The target was the ribonuclease P protein component.

Target sequence: MLPAANRMRRSDEFARTFRRGTRRGTRRLVVHAATTDAGEPPRVGFVVSKAVGGAVVRNRVKRRLRAVLMHRVTDLLPGTLVVVRALPPSANATSAELERDVDGSLTSLGLRAKVVPAR

Starting minibinder sequence: PDDLSDFYDDDSIERMFRRLLRRLRRKRRRGRMSRRARRAMRALQRFIDEYFPDGGERFMRHPGFEKLLRDAFALAAEARRALAE

This is the structural model for those sequences.
Amino acid sequence: MLPAANRMRRSDEFARTFRRGTRRGTRRLVVHAATTDAGEPPRVGFVVSKAVGGAVVRNRVKRRLRAVLMHRVTDLLPGTLVVVRALPPSANATSAELERDVDGSLTSLGLRAKVVPAR
Amino acid sequence: PDDLSDFYDDDSIERMFRRLLRRLRRKRRRGRMSRRARRAMRALQRFIDEYFPDGGERFMRHPGFEKLLRDAFALAAEARRALAE
């Protein structure tokens, strides 16, 4: 489960992520990212359109992507907004493929803290 | 009302828009509506008519759907600001 503090809750956070952000994608998904106040925890949201499939398929893709992000959220820099948008090929993707896609995209965007900052 | 969702699809975006429109209509019936609120209400209605007449198929199949997503969430944020007045 994605922790409540790391869930994107507000439409204006989605709007900022799409308006101000950059993106990197694979054929299965696009990661959109933006920066907000560094005092805020990283927040993650998801968009899975009907183009991906019916409700059962979309719920499966959502569950897999949330699981992937649950294990990545502590690696994101503070003040990071991330929206993961699933594309139609994600319907047939394994969790491992989605994980690789997300990791590659986050790394390309420079959003992963490879070393936990010394504190 | 559940603005706490970290997940959206075509249906949840449409539901969010229709709920916001309902709230703006209720505010209109209770008193004078600001110019900002009237613009938001008209924009929400226009967006619904354009992109959700067939259950959202036009929205998610739109060739510029990244821009359309940005516009949708920006409009939702504007409507919420108008409701908060």

All structures and effects on binding described here were computed predictions, not measurements.

The first design, Glu66Trp + Phe73Trp, scored below the starting binder. Both positions lay in the binder's fourth helix, where Glu66 had formed salt bridges with target Arg23 and Arg85, and Phe73 had rested against Ser11, Phe14, Ala15 and Phe18 of a target helix. The variant could not be placed reliably on the target, and either lost charge or added bulk could have been responsible.

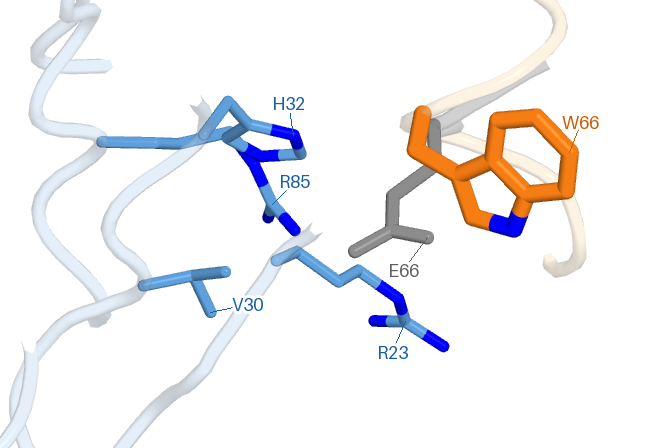
Binder Glu66Trp overlaid on the earlier pose near target Arg23, His32 and Arg85, with the old side chain gray, the new one orange and target residues blue. Each close-up shows one of several predicted models, with close polar atoms joined by dashes; only those that persist from model to model count as bonds in the text.

Phe73Leu alone was predicted to weaken binding. Leucine kept the position hydrophobic, yet no dependable binding mode emerged, suggesting that the surface around target Phe14 and Phe18 needed more than a smaller aliphatic group.

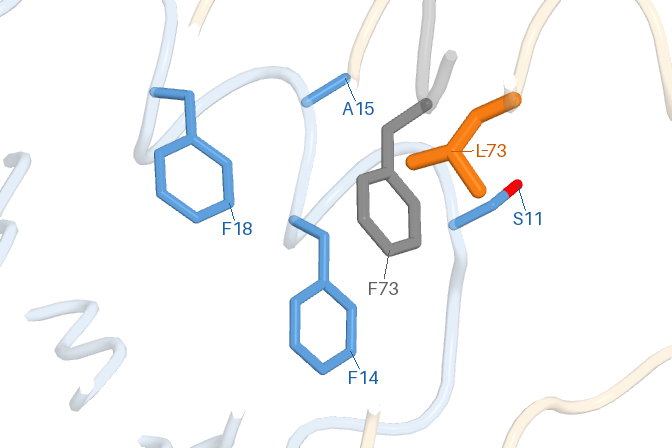
Binder Phe73Leu beside target Ser11, Phe14, Ala15 and Phe18.

Asp6Met, in the binder's N-terminal loop, left predicted binding about the same and was not kept. Methionine preserved the backbone hydrogen bond to target Phe46 and exchanged the salt bridge with Arg66 for packing against Leu2, Phe46 and Arg66. Binder Leu4 and Gly55 lost their contacts, so gains and losses may have cancelled.

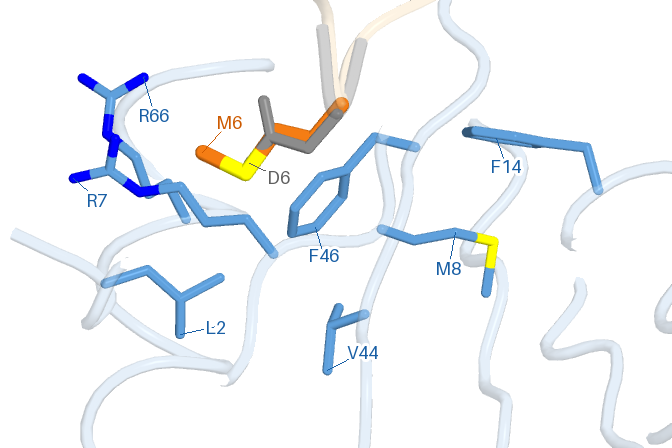
Binder Asp6Met among target Leu2, Arg7, Phe46 and Arg66.

Phe73Ser brought a predicted loss against the starting binder. Small, polar serine could hardly replace a phenyl ring on the target's hydrophobic helix face, which probably explained why the binder's placement became uncertain.

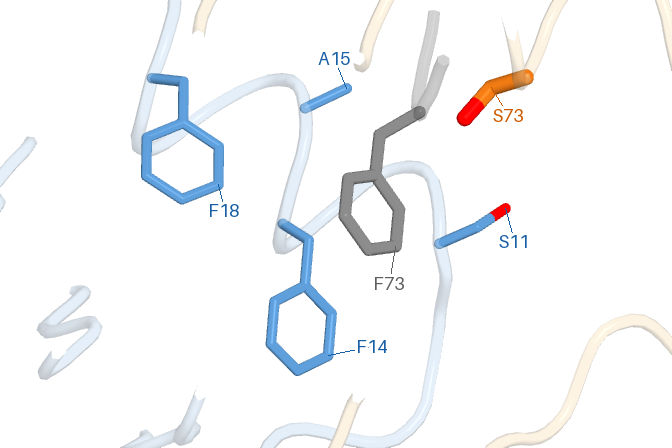
Binder Phe73Ser with target Ser11, Phe14, Ala15 and Phe18.

Phe7Glu + Phe65Tyr was predicted to strengthen binding and became the best design so far. In the binder's loop, Glu7 retained contact with target Phe46 and Lys62, gave up Val48 and added a salt bridge to Arg66. In the fourth helix, Phe65 had only grazed target Arg85, whereas Tyr65 lay against Ser49. This comparison alone could not divide the credit between the edits.

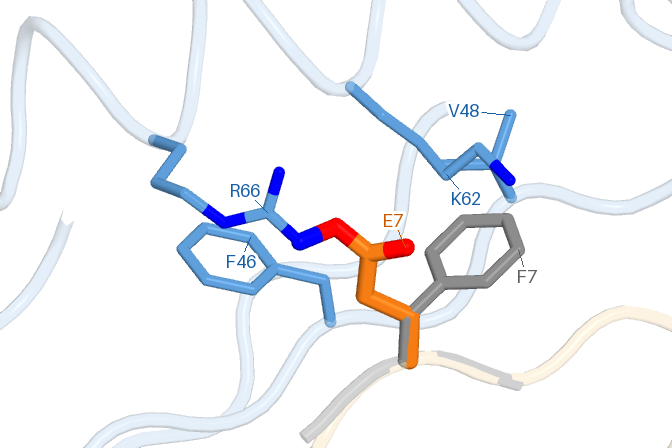
Binder Phe7Glu near target Phe46, Val48, Lys62 and Arg66.

On that new background, Asp9Leu caused a large predicted loss. The binder's loop aspartate had paired with target Arg58, and with leucine there the complex had no trustworthy arrangement. Leucine is of roughly similar size but uncharged, which pointed to the salt bridge as an anchor.

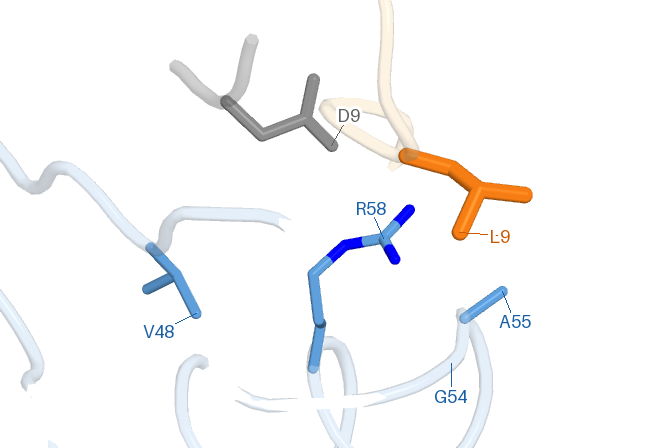
Binder Asp9Leu overlaid on the earlier pose near target Val48, Gly54, Ala55 and Arg58.

Arg70Gly scored far above the best design so far and was carried forward. The arginine, in the binder's fourth helix, had leaned on target Phe18 and Arg19. Glycine made only faint contact there, while binder Ala74 now reached Arg19. Glycine usually destabilizes a helix, but removing a long, positive side chain beside a target arginine may have relieved enough crowding or repulsion to outweigh that cost.

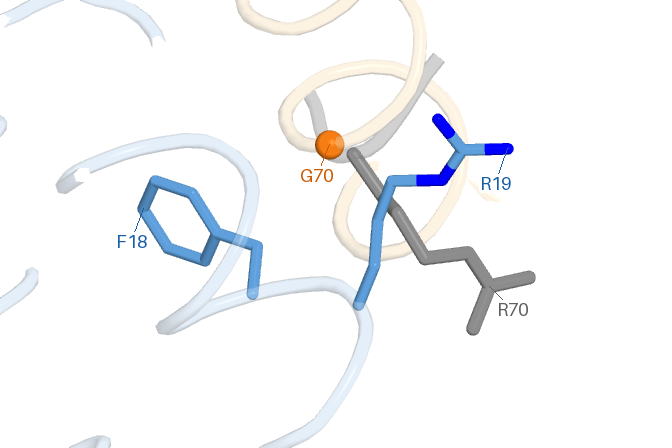
Binder Arg70Gly opposite target Phe18 and Arg19.

Asp3Glu made no appreciable difference to predicted binding and was dropped. Near the binder's N-terminus, the aspartate had just brushed target Arg9, and glutamate found no lasting partner, as might be expected at the edge of an interface.

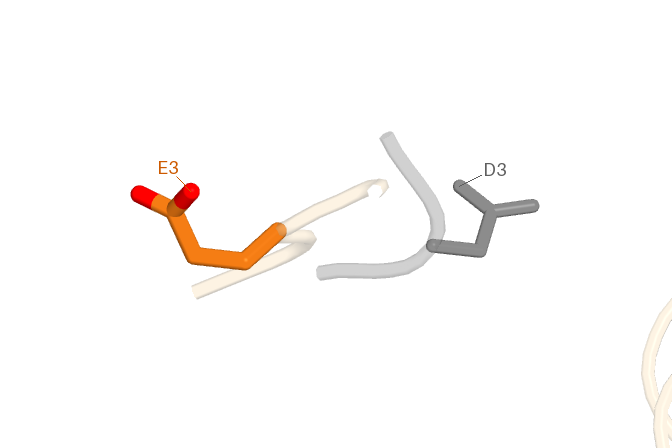
Binder Asp3Glu, with the old binder overlaid on the new pose.

Glu66Met + Phe73Trp was predicted to weaken binding greatly. The binder no longer had a well-defined position on the target. Methionine, like tryptophan before it, could not preserve the salt bridges from binder position 66 to target Arg23 and Arg85, but the accompanying edit at 73 again left the cause ambiguous.

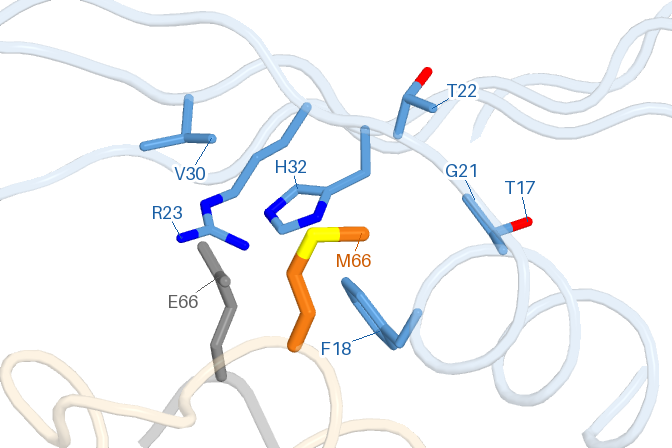
Binder Glu66Met near target Phe18, Arg23, Val30 and His32.

Tyr8Leu scored about level with the best design so far and was not adopted. Leucine maintained the contact with target Phe14 and the backbone hydrogen bonds to Phe46 and Val48, which require no particular side chain. Elsewhere, binder Leu4 gained contacts with target Arg9, Ser11 and Phe14, while binder Asp6 lost its salt bridge and Phe73 its contact with Ser11.

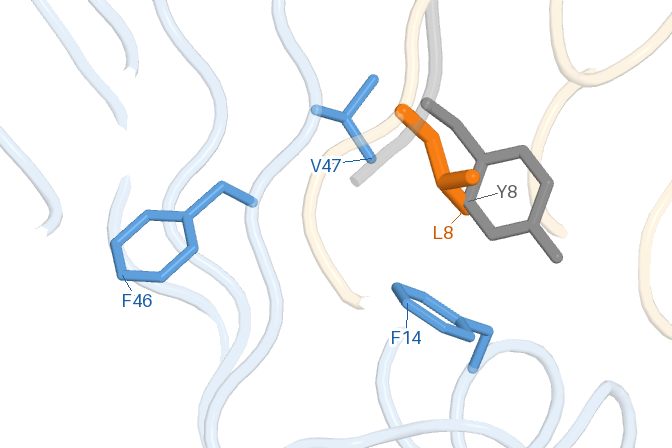
Binder Tyr8Leu beside target Phe14, Phe46 and Val47.

With Phe73His came a large predicted loss, and the modelled complex was too uncertain to interpret. Histidine is aromatic but smaller and more polar than phenylalanine. Taken with leucine and serine, it suggested that the patch around target Phe14 and Phe18 called for both size and hydrophobicity.

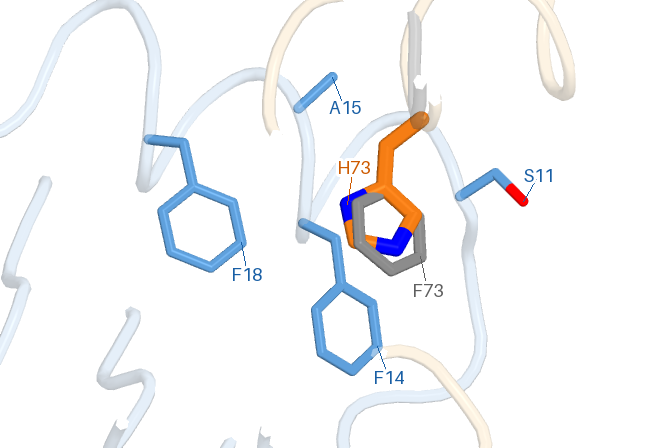
Binder Phe73His overlaid on the earlier pose at target Ser11, Phe14, Ala15 and Phe18.

Glu7Phe, a return to the starting residue, left predicted binding essentially unchanged, so Glu7 stayed. Phenylalanine recovered contact with target Val48 at the expense of the salt bridge to Arg66. This hinted that Phe65Tyr had mattered more in the earlier pair, although Arg70Gly had since altered the background.

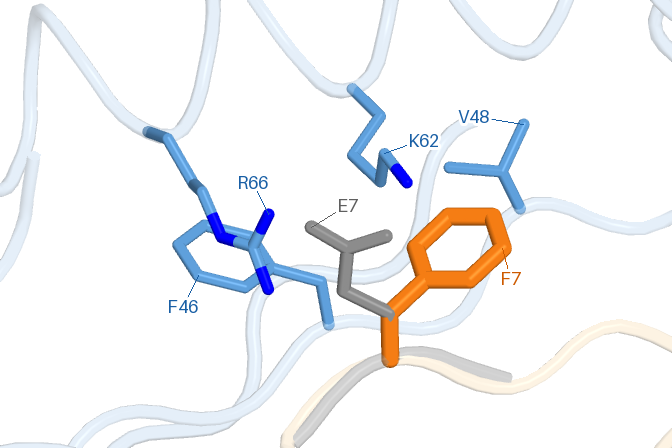
Binder Glu7Phe among target Phe46, Val48, Lys62 and Arg66.

Asp10Glu, in the binder's first helix, gave a predicted gain and became part of the best design so far. Both acids hydrogen-bonded to target Ser49 and the backbone of Lys50, but the longer glutamate rested against Ser49 instead of Lys50. Binder Asp9 gained contact with Lys50, while Glu7 lost contact with target Phe46. The extra methylene may have improved the fit to this target loop without sacrificing charge.

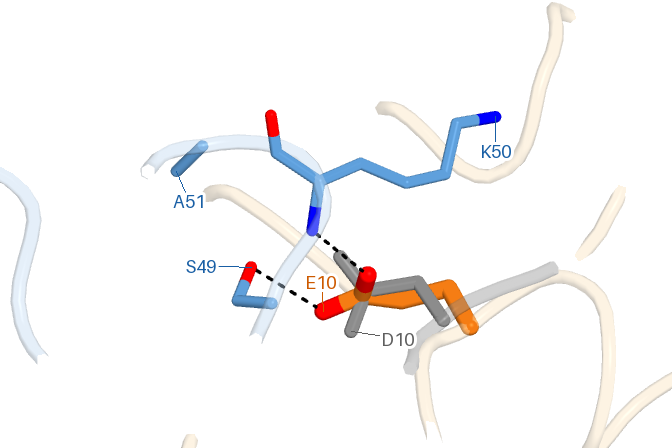
Binder Asp10Glu alongside target Ser49, Lys50 and Ala51.

Asp9Tyr scored far below that design. Tyrosine held no persistent contact where aspartate had engaged target Lys50 and Arg58. The salt bridge from binder Asp11 to target Lys50 also disappeared, as did the contact from binder Leu69 to target Val47. Two different uncharged replacements now supported the inference that position 9 needed its carboxylate.

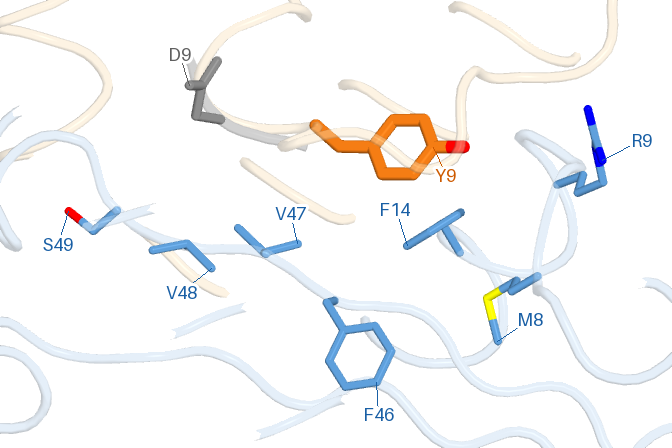
Binder Asp9Tyr with target residues including Phe14, Phe46, Val47 and Val48.

Arg80Ala was about neutral for predicted binding and was not retained. It removed a hydrogen bond from the binder's fourth helix to target Ser11, a bond that apparently contributed little.

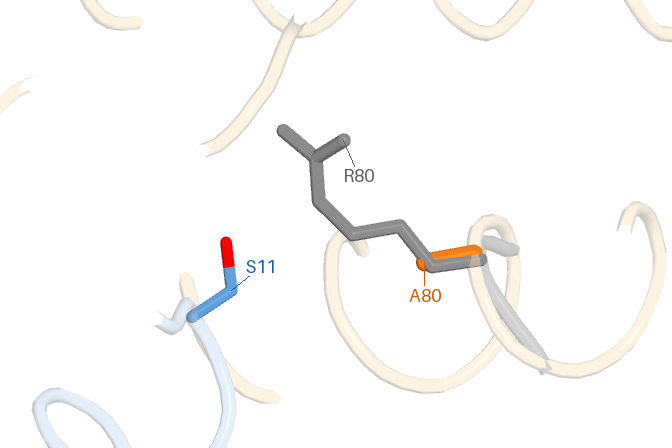
Binder Arg80Ala near target Ser11.

Phe73Trp by itself scored on a par with the best design so far, and phenylalanine remained. The indole covered target Phe14, Ala15 and Phe18 and reached Val47 in place of Ser11, while binder Tyr65 and Leu69 lost contact with target Arg85 and Val47, respectively. Tolerance of this larger ring implicated the removal of binder Glu66 in the two earlier paired losses, though those designs had different backgrounds.

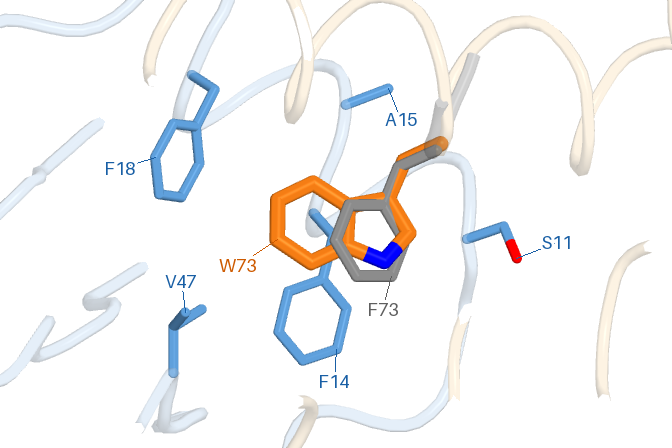
Binder Phe73Trp against target Phe14, Ala15, Phe18 and Val47.

Asp3Glu + Asp6Tyr produced neither a clear predicted gain nor a loss and was set aside. Binder Glu3 again had no stable partner. Tyr6 kept the backbone hydrogen bond to target Phe46 and traded the Arg66 salt bridge for contact with Leu2, while binder Glu7 settled against Phe46 and Arg66. As with methionine, packing seemed able to stand in for charge at position 6.

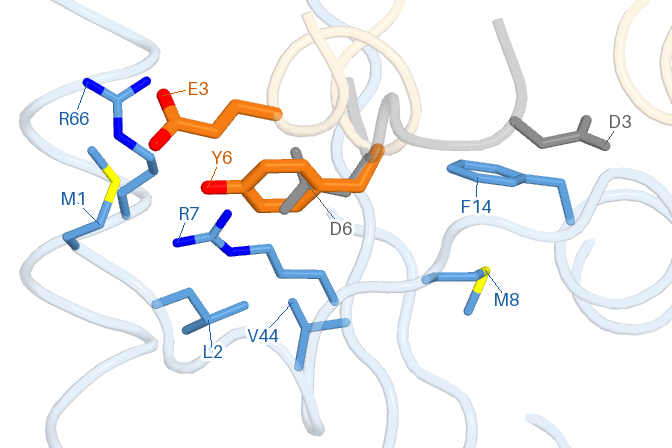
Binder Asp3Glu + Asp6Tyr with target Leu2, Arg7, Met8 and Arg66.

Met60Val + Leu69Phe was predicted to weaken binding. Val60, in the binder's third helix, still touched target Lys50 and Ala51, and Phe69, in the fourth, still met Phe18 and Val47. Binder Asp6 and Asp9 lost some packing and Glu10 gained some, but the contacts did not clearly explain the loss or single out either edit.

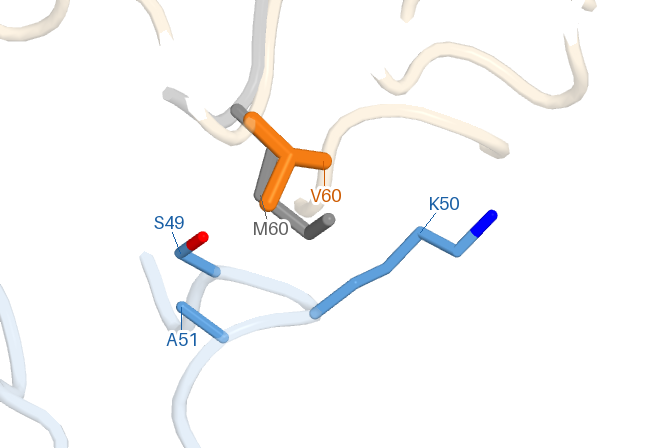
Binder Met60Val beside target Ser49, Lys50 and Ala51.

Ser5Pro had no evident effect on predicted binding and was not kept. Either residue in this binder loop only skimmed target Met8, Arg9 and Phe14, and a regained contact between binder Glu7 and target Phe46 brought no apparent benefit.

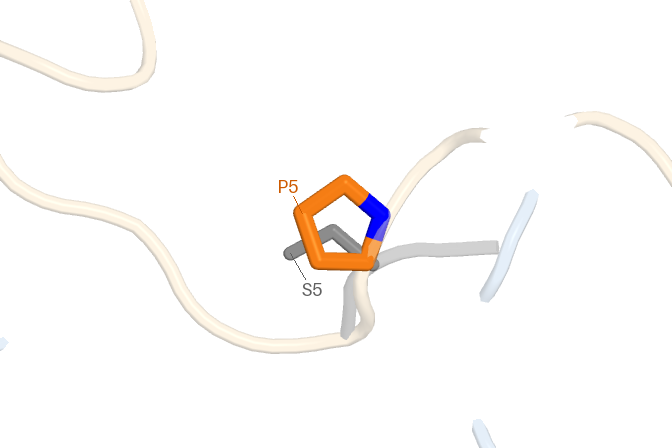
Close-up of the binder edit Ser5Pro.

The best design overall carried Phe7Glu + Asp10Glu + Phe65Tyr + Arg70Gly. It scored far above the starting binder, and its interface was predicted with confidence.

Final sequence: PDDLSDEYDEDSIERMFRRLLRRLRRKRRRGRMSRRARRAMRALQRFIDEYFPDGGERFMRHPGYEKLLGDAFALAAEARRALAE

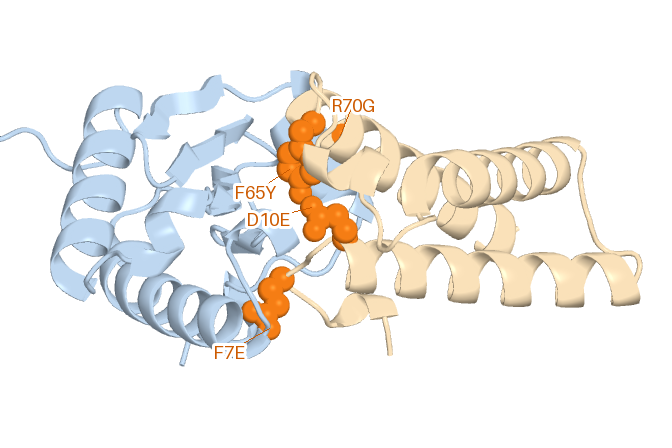
The whole final complex, with the target pale blue, the binder pale orange and side chains that differ from the start as orange spheres.

Taken together, the predictions favored a binder that gripped this target in two regions. In the first, binder positions 6 and 8 made backbone hydrogen bonds along target Phe46 and Val48, followed by acidic residues facing a basic surface: Asp9 at Arg58, Glu10 at Ser49 and Lys50, and Asp11 at Lys50. Aspartate was strongly preferred to leucine or tyrosine at 9, and glutamate to aspartate at 10. Binder positions 3, 5, 6, 7 and 8 accepted the alternatives tried.

In the second region, the binder's fourth helix, the predictions favored a large hydrophobic aromatic at 73, phenylalanine or tryptophan, against target Phe14 and Phe18, and glycine over arginine at 70, beside target Arg19. Binder Arg80 appeared dispensable. Evidence from paired edits, and so less certain, supported Glu66 facing target Arg23 and Arg85, tyrosine at binder position 65, and retaining Leu69 together with Met60 of the third helix. The changes to avoid, as modelled, were removing the negative charge at 9 or probably at 66, restoring the bulky positive side chain at 70, and making 73 smaller or more polar.